Mutating an antibody Fv against a Dabb family protein

The target, a Dabb family protein from Bacteroidota: MSKRILIVILCILSYSCSTTTKPETPVQTPKLQHVVLIQYKDSVTSEEFKAIAQGAQTLKEIEGVHNLQYTTNVSPEGLNKGYTHSLTLYFENETDRDEVYLPHPIHQAFVKLFVPFTSDVLVYDYWEE

The starting Fv: VH: DVQLVESGGGLVQPGGSLRLSCTVSGITYSNYQDTWVRQAPGKGLEYIGYINDGGSTYYADSVKGRFTISKDTSKNTVYLQMNSLRAEDTAVYYCARYSFGGGDEYLWGQGTLVTVSS VL: DIQMTQSPSTLSASVGDRVTITCQSSQNSYYPLYVSWYQQKPGKAPKLLIYWDKYLKSGVPSRFSGSGSGTEFTLTISSLQPDDFATYYCAGQYLGQHITFGQGTKLEIK

Predicted structure:
Amino acid sequence: MSKRILIVILCILSYSCSTTTKPETPVQTPKLQHVVLIQYKDSVTSEEFKAIAQGAQTLKEIEGVHNLQYTTNVSPEGLNKGYTHSLTLYFENETDRDEVYLPHPIHQAFVKLFVPFTSDVLVYDYWEE
Amino acid sequence: DVQLVESGGGLVQPGGSLRLSCTVSGITYSNYQDTWVRQAPGKGLEYIGYINDGGSTYYADSVKGRFTISKDTSKNTVYLQMNSLRAEDTAVYYCARYSFGGGDEYLWGQGTLVTVSS
Amino acid sequence: DIQMTQSPSTLSASVGDRVTITCQSSQNSYYPLYVSWYQQKPGKAPKLLIYWDKYLKSGVPSRFSGSGSGTEFTLTISSLQPDDFATYYCAGQYLGQHITFGQGTKLEIK
């Protein structure tokens, strides 16, 4: 629903100046943010890290996946609790997560690729405001 | 190494109650799930329920409403409270821990026998 | 409910044989279905052989292997040894659900 606020009153009182209709900003559907924090086993090799990073990029091929990022934790605060990597993306809605992303063969393959090398994984989903 | 030890099994009459304990020793990772599994004589493995490190529980339909899983983190112990016991609850009861990432497998205890005599 | 179905229920074989046990899921889940394989001898707790479909638990002989994906998974013993006569269970875990066991496969000496 868009509402227009008519800002024409000042122009009418002055002279025939251009009317400005300030469109109300459309109500945005909140986006569903998907945050995965990852701690890897000490034994993981650089070749295995490379394969995991390549696998993470394949998630971009899944319909409904937006702004996929797989990267390292660069926080200097000393509060990372061993989570050295993150995977983040967002969905337009729960359906894209629950019915498209989670059961998708590419996602299942990625989970089986990276999880055996992890020592901990935290998943935090939230609605943007 | 991580080790699980069940205790509290024994003979109980139908309608009675029994509490099993599973004590976990050794170094474990966070983000784990402690599971109860039973095996009736001559039968296969039957999942009963779990409790995770956050305290959330789940129960199989066969025991829902009669069995309760709880834990005492200060003792690193998981409990299975069994009420309204029936003859078909006779089984060896195992506890198992899955430690996501750090223990890539379920680790099992030795089991404790529960006999419900009618 | 989602079921794990093993076949065969009983398998007779001789030392040195190659044996294969199959486990099938009743449906594909929203969360990755992953399969583990257990060996159980009479009076003993189940012992993990294979986890995450194909990874061998430390100390398990290399004659054991796991494979499969989607809804079909196999445990293979490449050359059967006397110590391998036991009952074998597959177990699967689905998104938002508990672990589910197959009904078991008894491997007997021929």
């Amino acid at each position: 629903m868009s509402k227009r606020i008519l800002i024409v009153i000042l122009c009418i009182l002055s002279y025939s100046c251009s009317t400005t209709t300030k469109p109300e900003t459309p109500v945005q559907t909140p986006k569903l943010q998907h945050v995965v924090l990852i701690q890897y086993k000490d034994s993981v090799t650089s070749e295995e890290f490379k394969a995991i990073a390549q696998g993470a990029q394949t998630l971009k091929e899944i319909e409904g996946v937006h702004n996929l990022q797989y990267t390292t934790n660069v926080s200097p605060e000393g509060l990372n609790k061993g989570y050295t990597h993150s995977l983040t993306l967002y969905f337009e809605n729960e359906t894209d997560r629950d019915e498209v992303y989670l059961p998708h063969p590419i996602h299942q393959a990625f989970v089986k690729l990276f999880v055996p090398f992890t020592s901990d994984v935290l998943v935090y989903d939230y609605w943007e405001e | 190494d991580v080790q699980l030890v069940e205790s509290g099994g024994g003979l109980v009459q139908p309608g009675g109650s029994l509490r099993l304990s599973c004590t976990v020793s050794g170094i474990t990772y966070s983000n784990y799930q402690d599971t109860w599994v039973r095996q009736a004589p001559g039968k296969g493995l039957e999942y009963i329920g779990y409790i995770n490190d956050g305290g959330s529980t789940y129960y199989a339909d066969s025991v829902k409403g009669r069995f309760t899983i709880s834990k005492d983190t200060s003792k690193n112990t998981v409990y299975l409270q069994m009420n309204s016991l029936r003859a078909e609850d006779t089984a060896v009861y195992y506890c198992a821990r899955y430690s996501f990432g750090g223990g890539d497998e379920y680790l099992w205890g030795q089991g404790t026998l529960v006999t419900v005599s009618s | 409910d989602i079921q794990m179905t093993q076949s065969p229920s009983t398998l007779s074989a001789s030392v040195g044989d190659r044996v294969t046990i199959t486990c099938q899921s009743s449906q594909n889940s929203y969360y990755p279905l992953y399969v583990s394989w257990y060996q159980q001898k009479p009076g003993k707790a189940p012992k993990l052989l294979i986890y995450w479909d194909k990874y061998l638990k430390s100390g398990v002989p290399s004659r054991f292997s796991g494979s499969g994906s989607g809804t079909e998974f196999t445990l293979t013993i490449s050359s059967l040894q006397p110590d391998d006569f036991a009952t074998y269970y597959c177990a699967g875990q689905y998104l938002g659900q508990h672990i589910t066991f197959g009904q078991g496969t008894k491997l007997e000496i021929k």

Binder residues are marked VH or VL and numbered sequentially along each chain; unmarked residues belong to the target. All structures and binding effects here were computed, and none was measured at the bench.

The site had a helical part and a strand part. On the helical side, VL Trp52 lay against Val111, Lys112, Val115 and Pro116, with other CDR-L1 and CDR-L2 residues contributing contacts. On the strand side, CDR-H1 hydrogen-bonded to Asp120 and the Val121 backbone. In CDR-H3, VH Phe100 spanned both parts, and VH Asp104 formed a salt bridge with the loop residue Lys41.

1. VL D53Y, applied to the starting design, yielded a far looser predicted binder. VL Asp53 in CDR-L2 had formed a salt bridge with Lys112, whereas the mutant could not be placed reliably. Trading a small anion for a bulky neutral ring probably left that lysine without a partner.

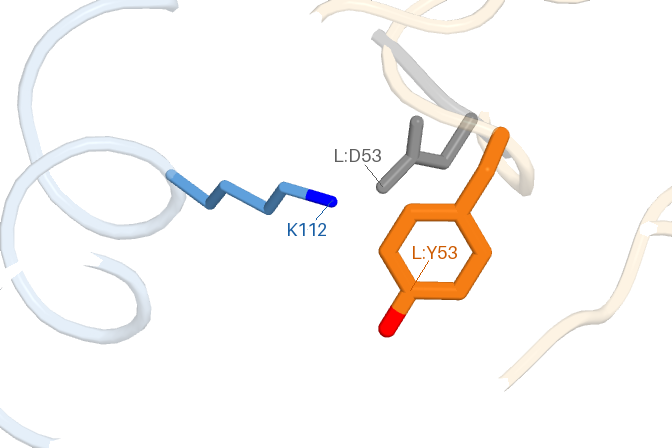
VL D53Y overlaid on the earlier pose near Lys112, with the old side chain gray, the new one orange and the target residue blue. Only one of the repeated predictions is pictured each time, with dashes for its possible hydrogen bonds; the description keeps to bonds found in a majority of the models.

2. With VH G101E and VL L33F, the complex was predicted to form less readily. VH Gly101 in CDR-H3 had only grazed Lys41, Thr118 and Ser119, while VL Leu33 in CDR-L1 made a backbone hydrogen bond to Lys112. No dependable pose emerged. An acid near Asp120 or an oversized ring could have been responsible, but the two were not separated.

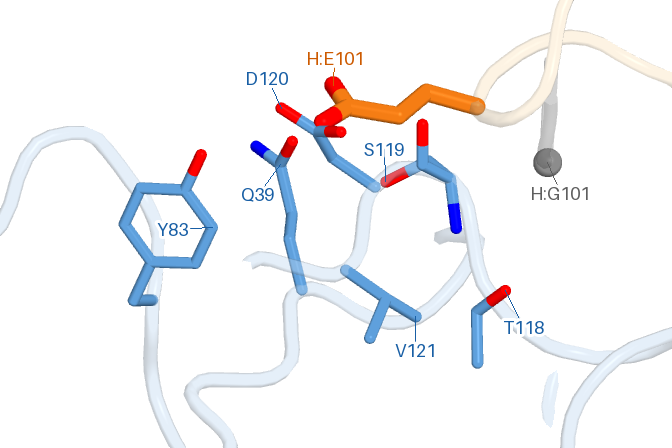
VH G101E overlaid on the earlier pose, near Thr118, Ser119, Asp120 and Val121.

3. VH G102Y with VL Y55W: probable impairment of binding, by the prediction. VH Gly102 in CDR-H3 had brushed Thr118 and Ser119, and VL Tyr55 in CDR-L2 had rested on Pro116. Both mutations added bulk, so crowding was plausible, although the mutant's placement was too uncertain to show it.

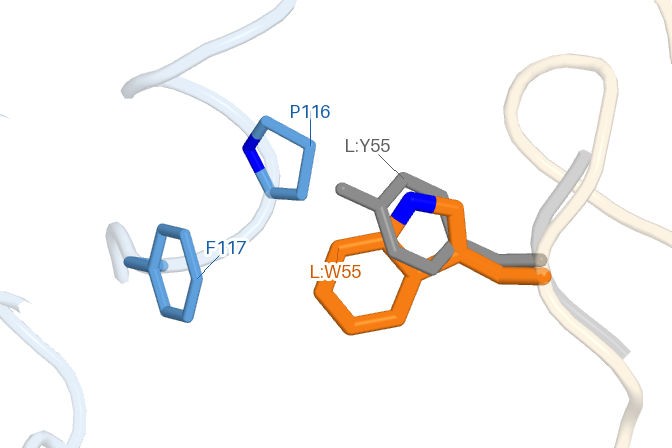
VL Y55W beside Pro116 and Phe117.

4. Calculations indicated that VL S29L with VL Y30D strongly disfavored complex formation. In CDR-L1, VL Ser29 had made a backbone hydrogen bond to Gln108, and VL Tyr30 had leaned on Pro103. The new contacts could not be established. The aspartate removed a ring and may have brought negative charge too close to Asp98 and Glu99, though the leucine could also have contributed.

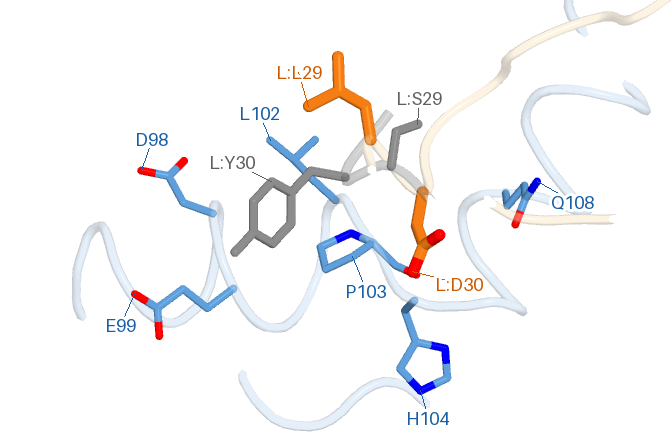
VL S29L and Y30D with Asp98, Glu99, Pro103 and Gln108.

5. Applied together, VL P32Y and VL L95F were predicted to be highly detrimental to binding. VL Pro32 in CDR-L1 had nestled against Gln108 and Val111, while VL Leu95 in CDR-L3 had no consistent target contact. The mutant found no convincing pose. Tyrosine may have been too large against the helix, or phenylalanine may have disturbed the neighboring loops.

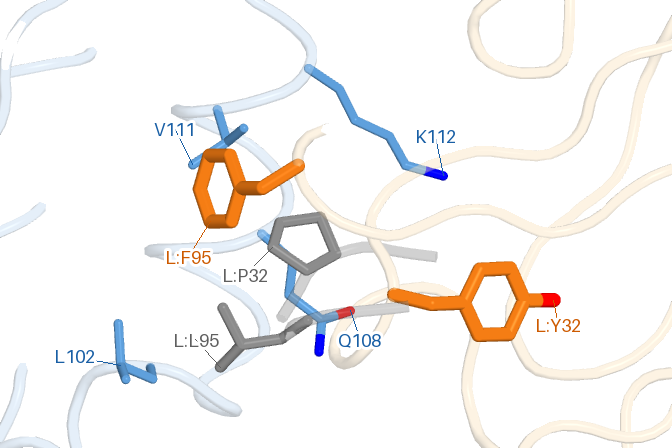
VL P32Y and L95F overlaid on the earlier pose, with Gln108, Val111 and Lys112.

6. VL Y55H yielded a looser binder in the prediction. The tyrosine had covered Pro116, and the histidine mutant had no trustworthy placement. A smaller, more polar ring may have offered too little packing for the interface as it then stood.

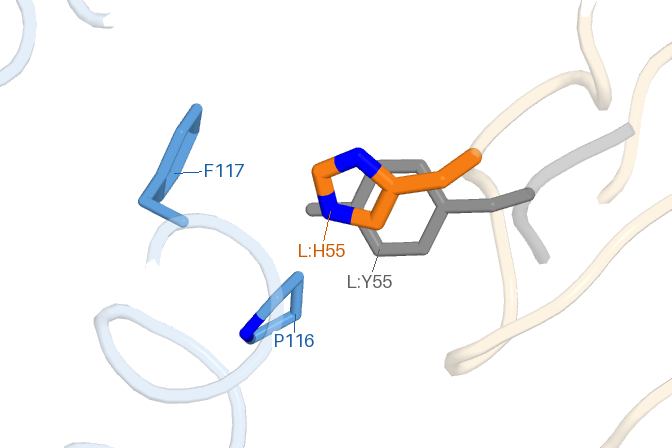
VL Y55H beside Pro116 and Phe117.

7. Once the binder underwent VL P32L, its complex was predicted to form more readily. Leucine kept proline's contacts with Gln108 and Val111 and also reached Lys112. Elsewhere, VL Tyr55 gained packing against Phe117, and VL Ser29 lost its backbone hydrogen bond to Gln108. A flexible aliphatic side chain probably fitted the helix better, including the hydrocarbon stem of the lysine. This mutant became the running best.

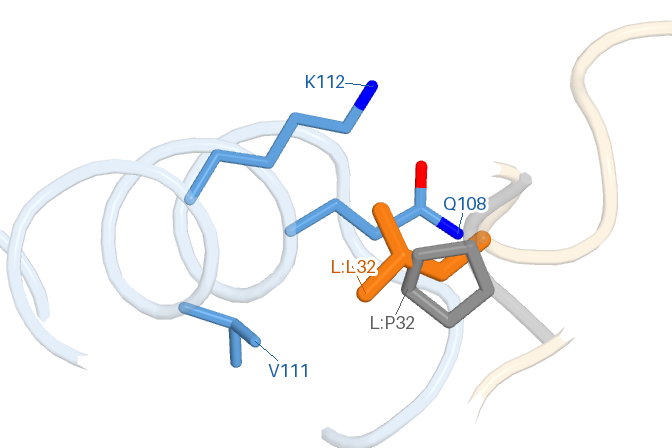
VL P32L against Gln108, Val111 and Lys112, with the old binder overlaid on the new pose.

8. VL L32K with VL L33T: probable severe impairment of modelled binding. VL Leu32 had contacted Gln108, Val111 and Lys112, and VL Leu33 had supplied the backbone hydrogen bond to Lys112. With no reliable pose, the cause remained a guess, but a positive charge beside Lys112 and the loss of two hydrophobic side chains were both suspects.

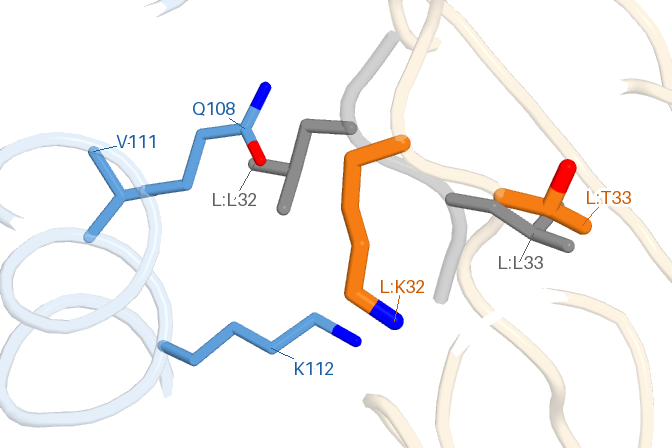
VL L32K and L33T overlaid on the earlier pose, near Gln108, Val111 and Lys112.

9. Calculations showed VL Y30V with VL D53Y heavily disfavoring the complex. VL Tyr30 had touched Pro103 and by now made a backbone hydrogen bond to Gln108, while VL Asp53 paired with Lys112. The mutant's position was unresolved. Since VL D53Y had been very damaging alone, losing the salt bridge was a plausible explanation, and little could be learned about the valine.

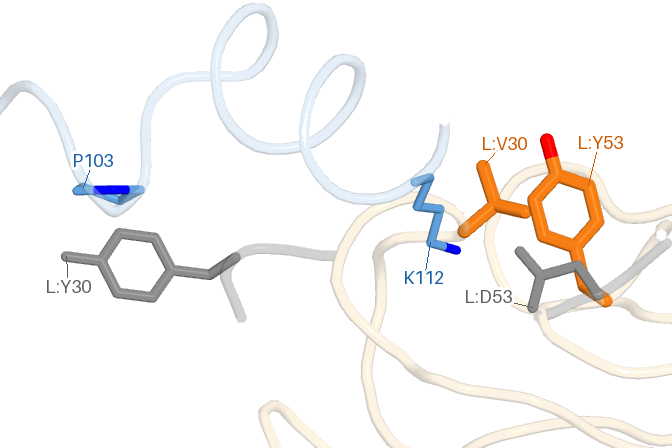
VL Y30V and D53Y overlaid on the earlier pose, with Pro103 and Lys112.

10. Applied to the running best, VH S30R and VL Y30K were predicted to benefit binding. VH Ser30 in CDR-H1 had hydrogen-bonded to Asp120. Arginine packed against that residue, formed a salt bridge with it, and hydrogen-bonded to Tyr83 and the Lys81 backbone. VL Lys30 gave up the Pro103 contact for a salt bridge with Glu99, keeping the backbone bond to Gln108. Long cationic side chains seemed to suit both acidic spots, although neither could be credited alone. Both were carried forward.

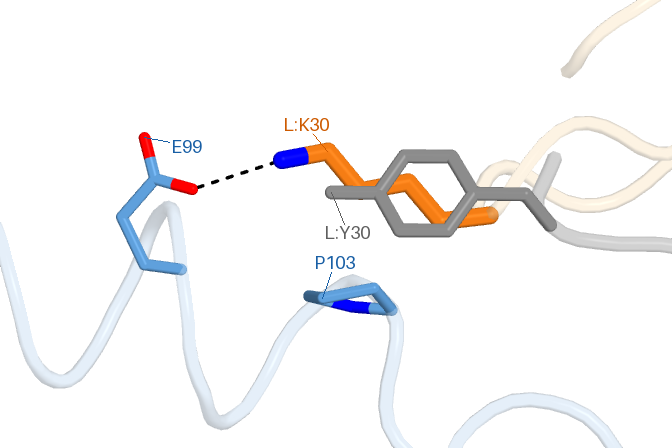
VL Y30K with Glu99 and Pro103.

11. VL Y55H, applied to this newer binder, yielded predicted binding about equivalent to the running best. Histidine lay against Pro116 and Phe117 just as tyrosine had. The same mutation had hurt in mutant 6, so the contacts acquired since then may have made the smaller ring tolerable. Tyrosine was retained.

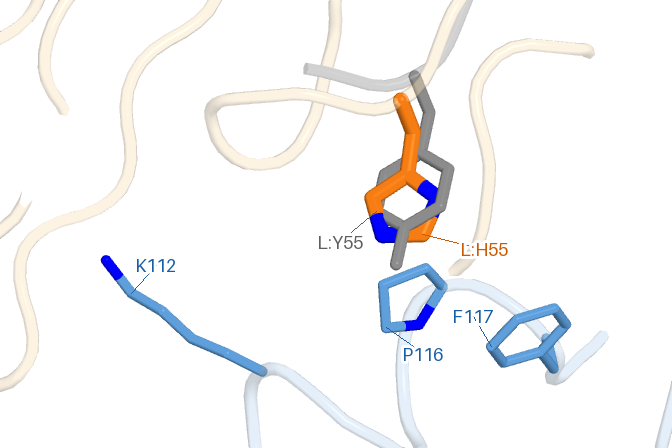
VL Y55H with Lys112, Pro116 and Phe117.

12. With VH F100Y and VL L33H, the complex was expected to form far less readily. VH Phe100 had sat against Val115 and Val121, and VL Leu33 had held its backbone bond to Lys112. No credible pose was obtained. Both mutations made hydrophobic side chains more polar, which may have upset packing or loop shape.

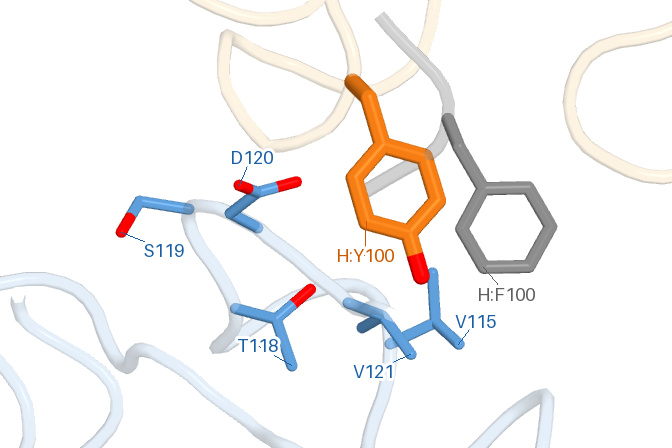
VH F100Y among Val115, Thr118, Ser119, Asp120 and Val121.

13. VH F100Y alone: probable impairment of computed binding. Tyrosine kept the Val121 contact but lost Val115, perhaps because its hydroxyl was awkward to accommodate beside the valines. The setback was smaller than in mutant 12, suggesting that VL L33H had added harm there.

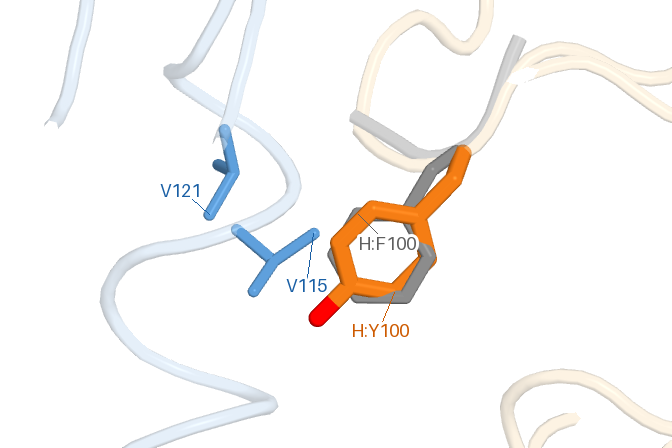
VH F100Y beside Val115 and Val121.

14. Calculations indicated that VL D53E strongly disfavored complex formation. Glutamate preserved the salt bridge with Lys112, but the pose shifted: VL Lys30 lost its backbone bond to Gln108, while VH Arg30 gained packing against Tyr83. The extra methylene apparently kept the charge pair at the expense of the wider fit.

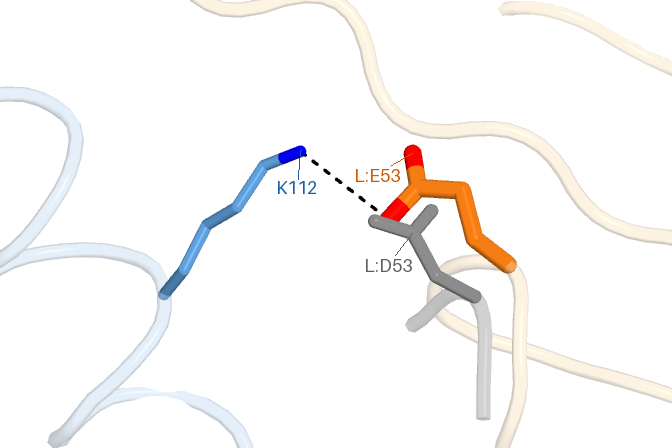
VL D53E beside Lys112.

15. Applied together, VH G101P and VH G102A were predicted to be beneficial for binding. Between them, the glycines had only skimmed Lys41, Val115, Pro116 and Thr118. Proline now packed against Val115 and Val121, and alanine against Pro116. The framework residue VL Tyr51 also reached Pro116, while VH Asn31 lost its hydrogen bond to the Val121 backbone. The pair probably filled space and stiffened CDR-H3, though their separate shares were unknown. Both were kept.

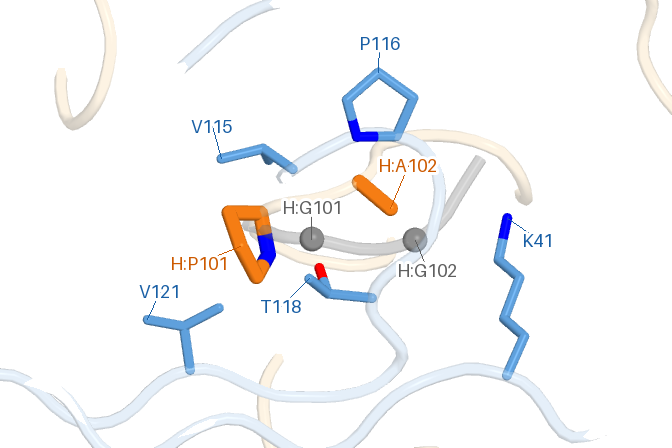
VH G101P and G102A with Lys41, Val115, Pro116, Thr118 and Val121.

Mutant 15 was the best overall, combining VH S30R, G101P and G102A with VL Y30K and P32L. It was predicted to bind far better than the starting Fv, and its interface was modelled with confidence.

Its sequence: VH: DVQLVESGGGLVQPGGSLRLSCTVSGITYRNYQDTWVRQAPGKGLEYIGYINDGGSTYYADSVKGRFTISKDTSKNTVYLQMNSLRAEDTAVYYCARYSFPAGDEYLWGQGTLVTVSS VL: DIQMTQSPSTLSASVGDRVTITCQSSQNSKYLLYVSWYQQKPGKAPKLLIYWDKYLKSGVPSRFSGSGSGTEFTLTISSLQPDDFATYYCAGQYLGQHITFGQGTKLEIK

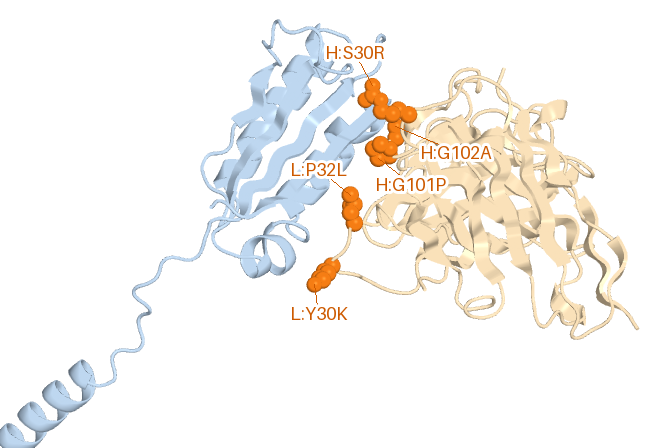
The whole final complex, with the target pale blue, the binder pale orange and the side chains changed from the start as orange spheres.

The predictions favored close nonpolar packing over Val111, Val115, Pro116, Phe117 and Val121. This came from leucine at VL 32, aromatic rings at VL 51, 52 and 55, and compact proline and alanine at VH 101 and 102. Phenylalanine was preferred to tyrosine at VH 100, although it was no longer among the main contacts in the final model.

Around that patch, they favored complementary charges: VH Arg30 with Asp120, VL Lys30 with Glu99, VH Asp104 with Lys41, and specifically the short VL Asp53 with Lys112. Backbone hydrogen bonds from VL 30 and 33, and a hydrogen bond from VH Asn31 to Asp120, completed the interface.

They argued most clearly against replacing VL Asp53, even with glutamate. More tentatively, because these mutations came in pairs, they disfavored an acid at VL 30 or VH 101, tyrosine or lysine at VL 32, replacing VL Leu33, and large added bulk at VH 102 or VL 55.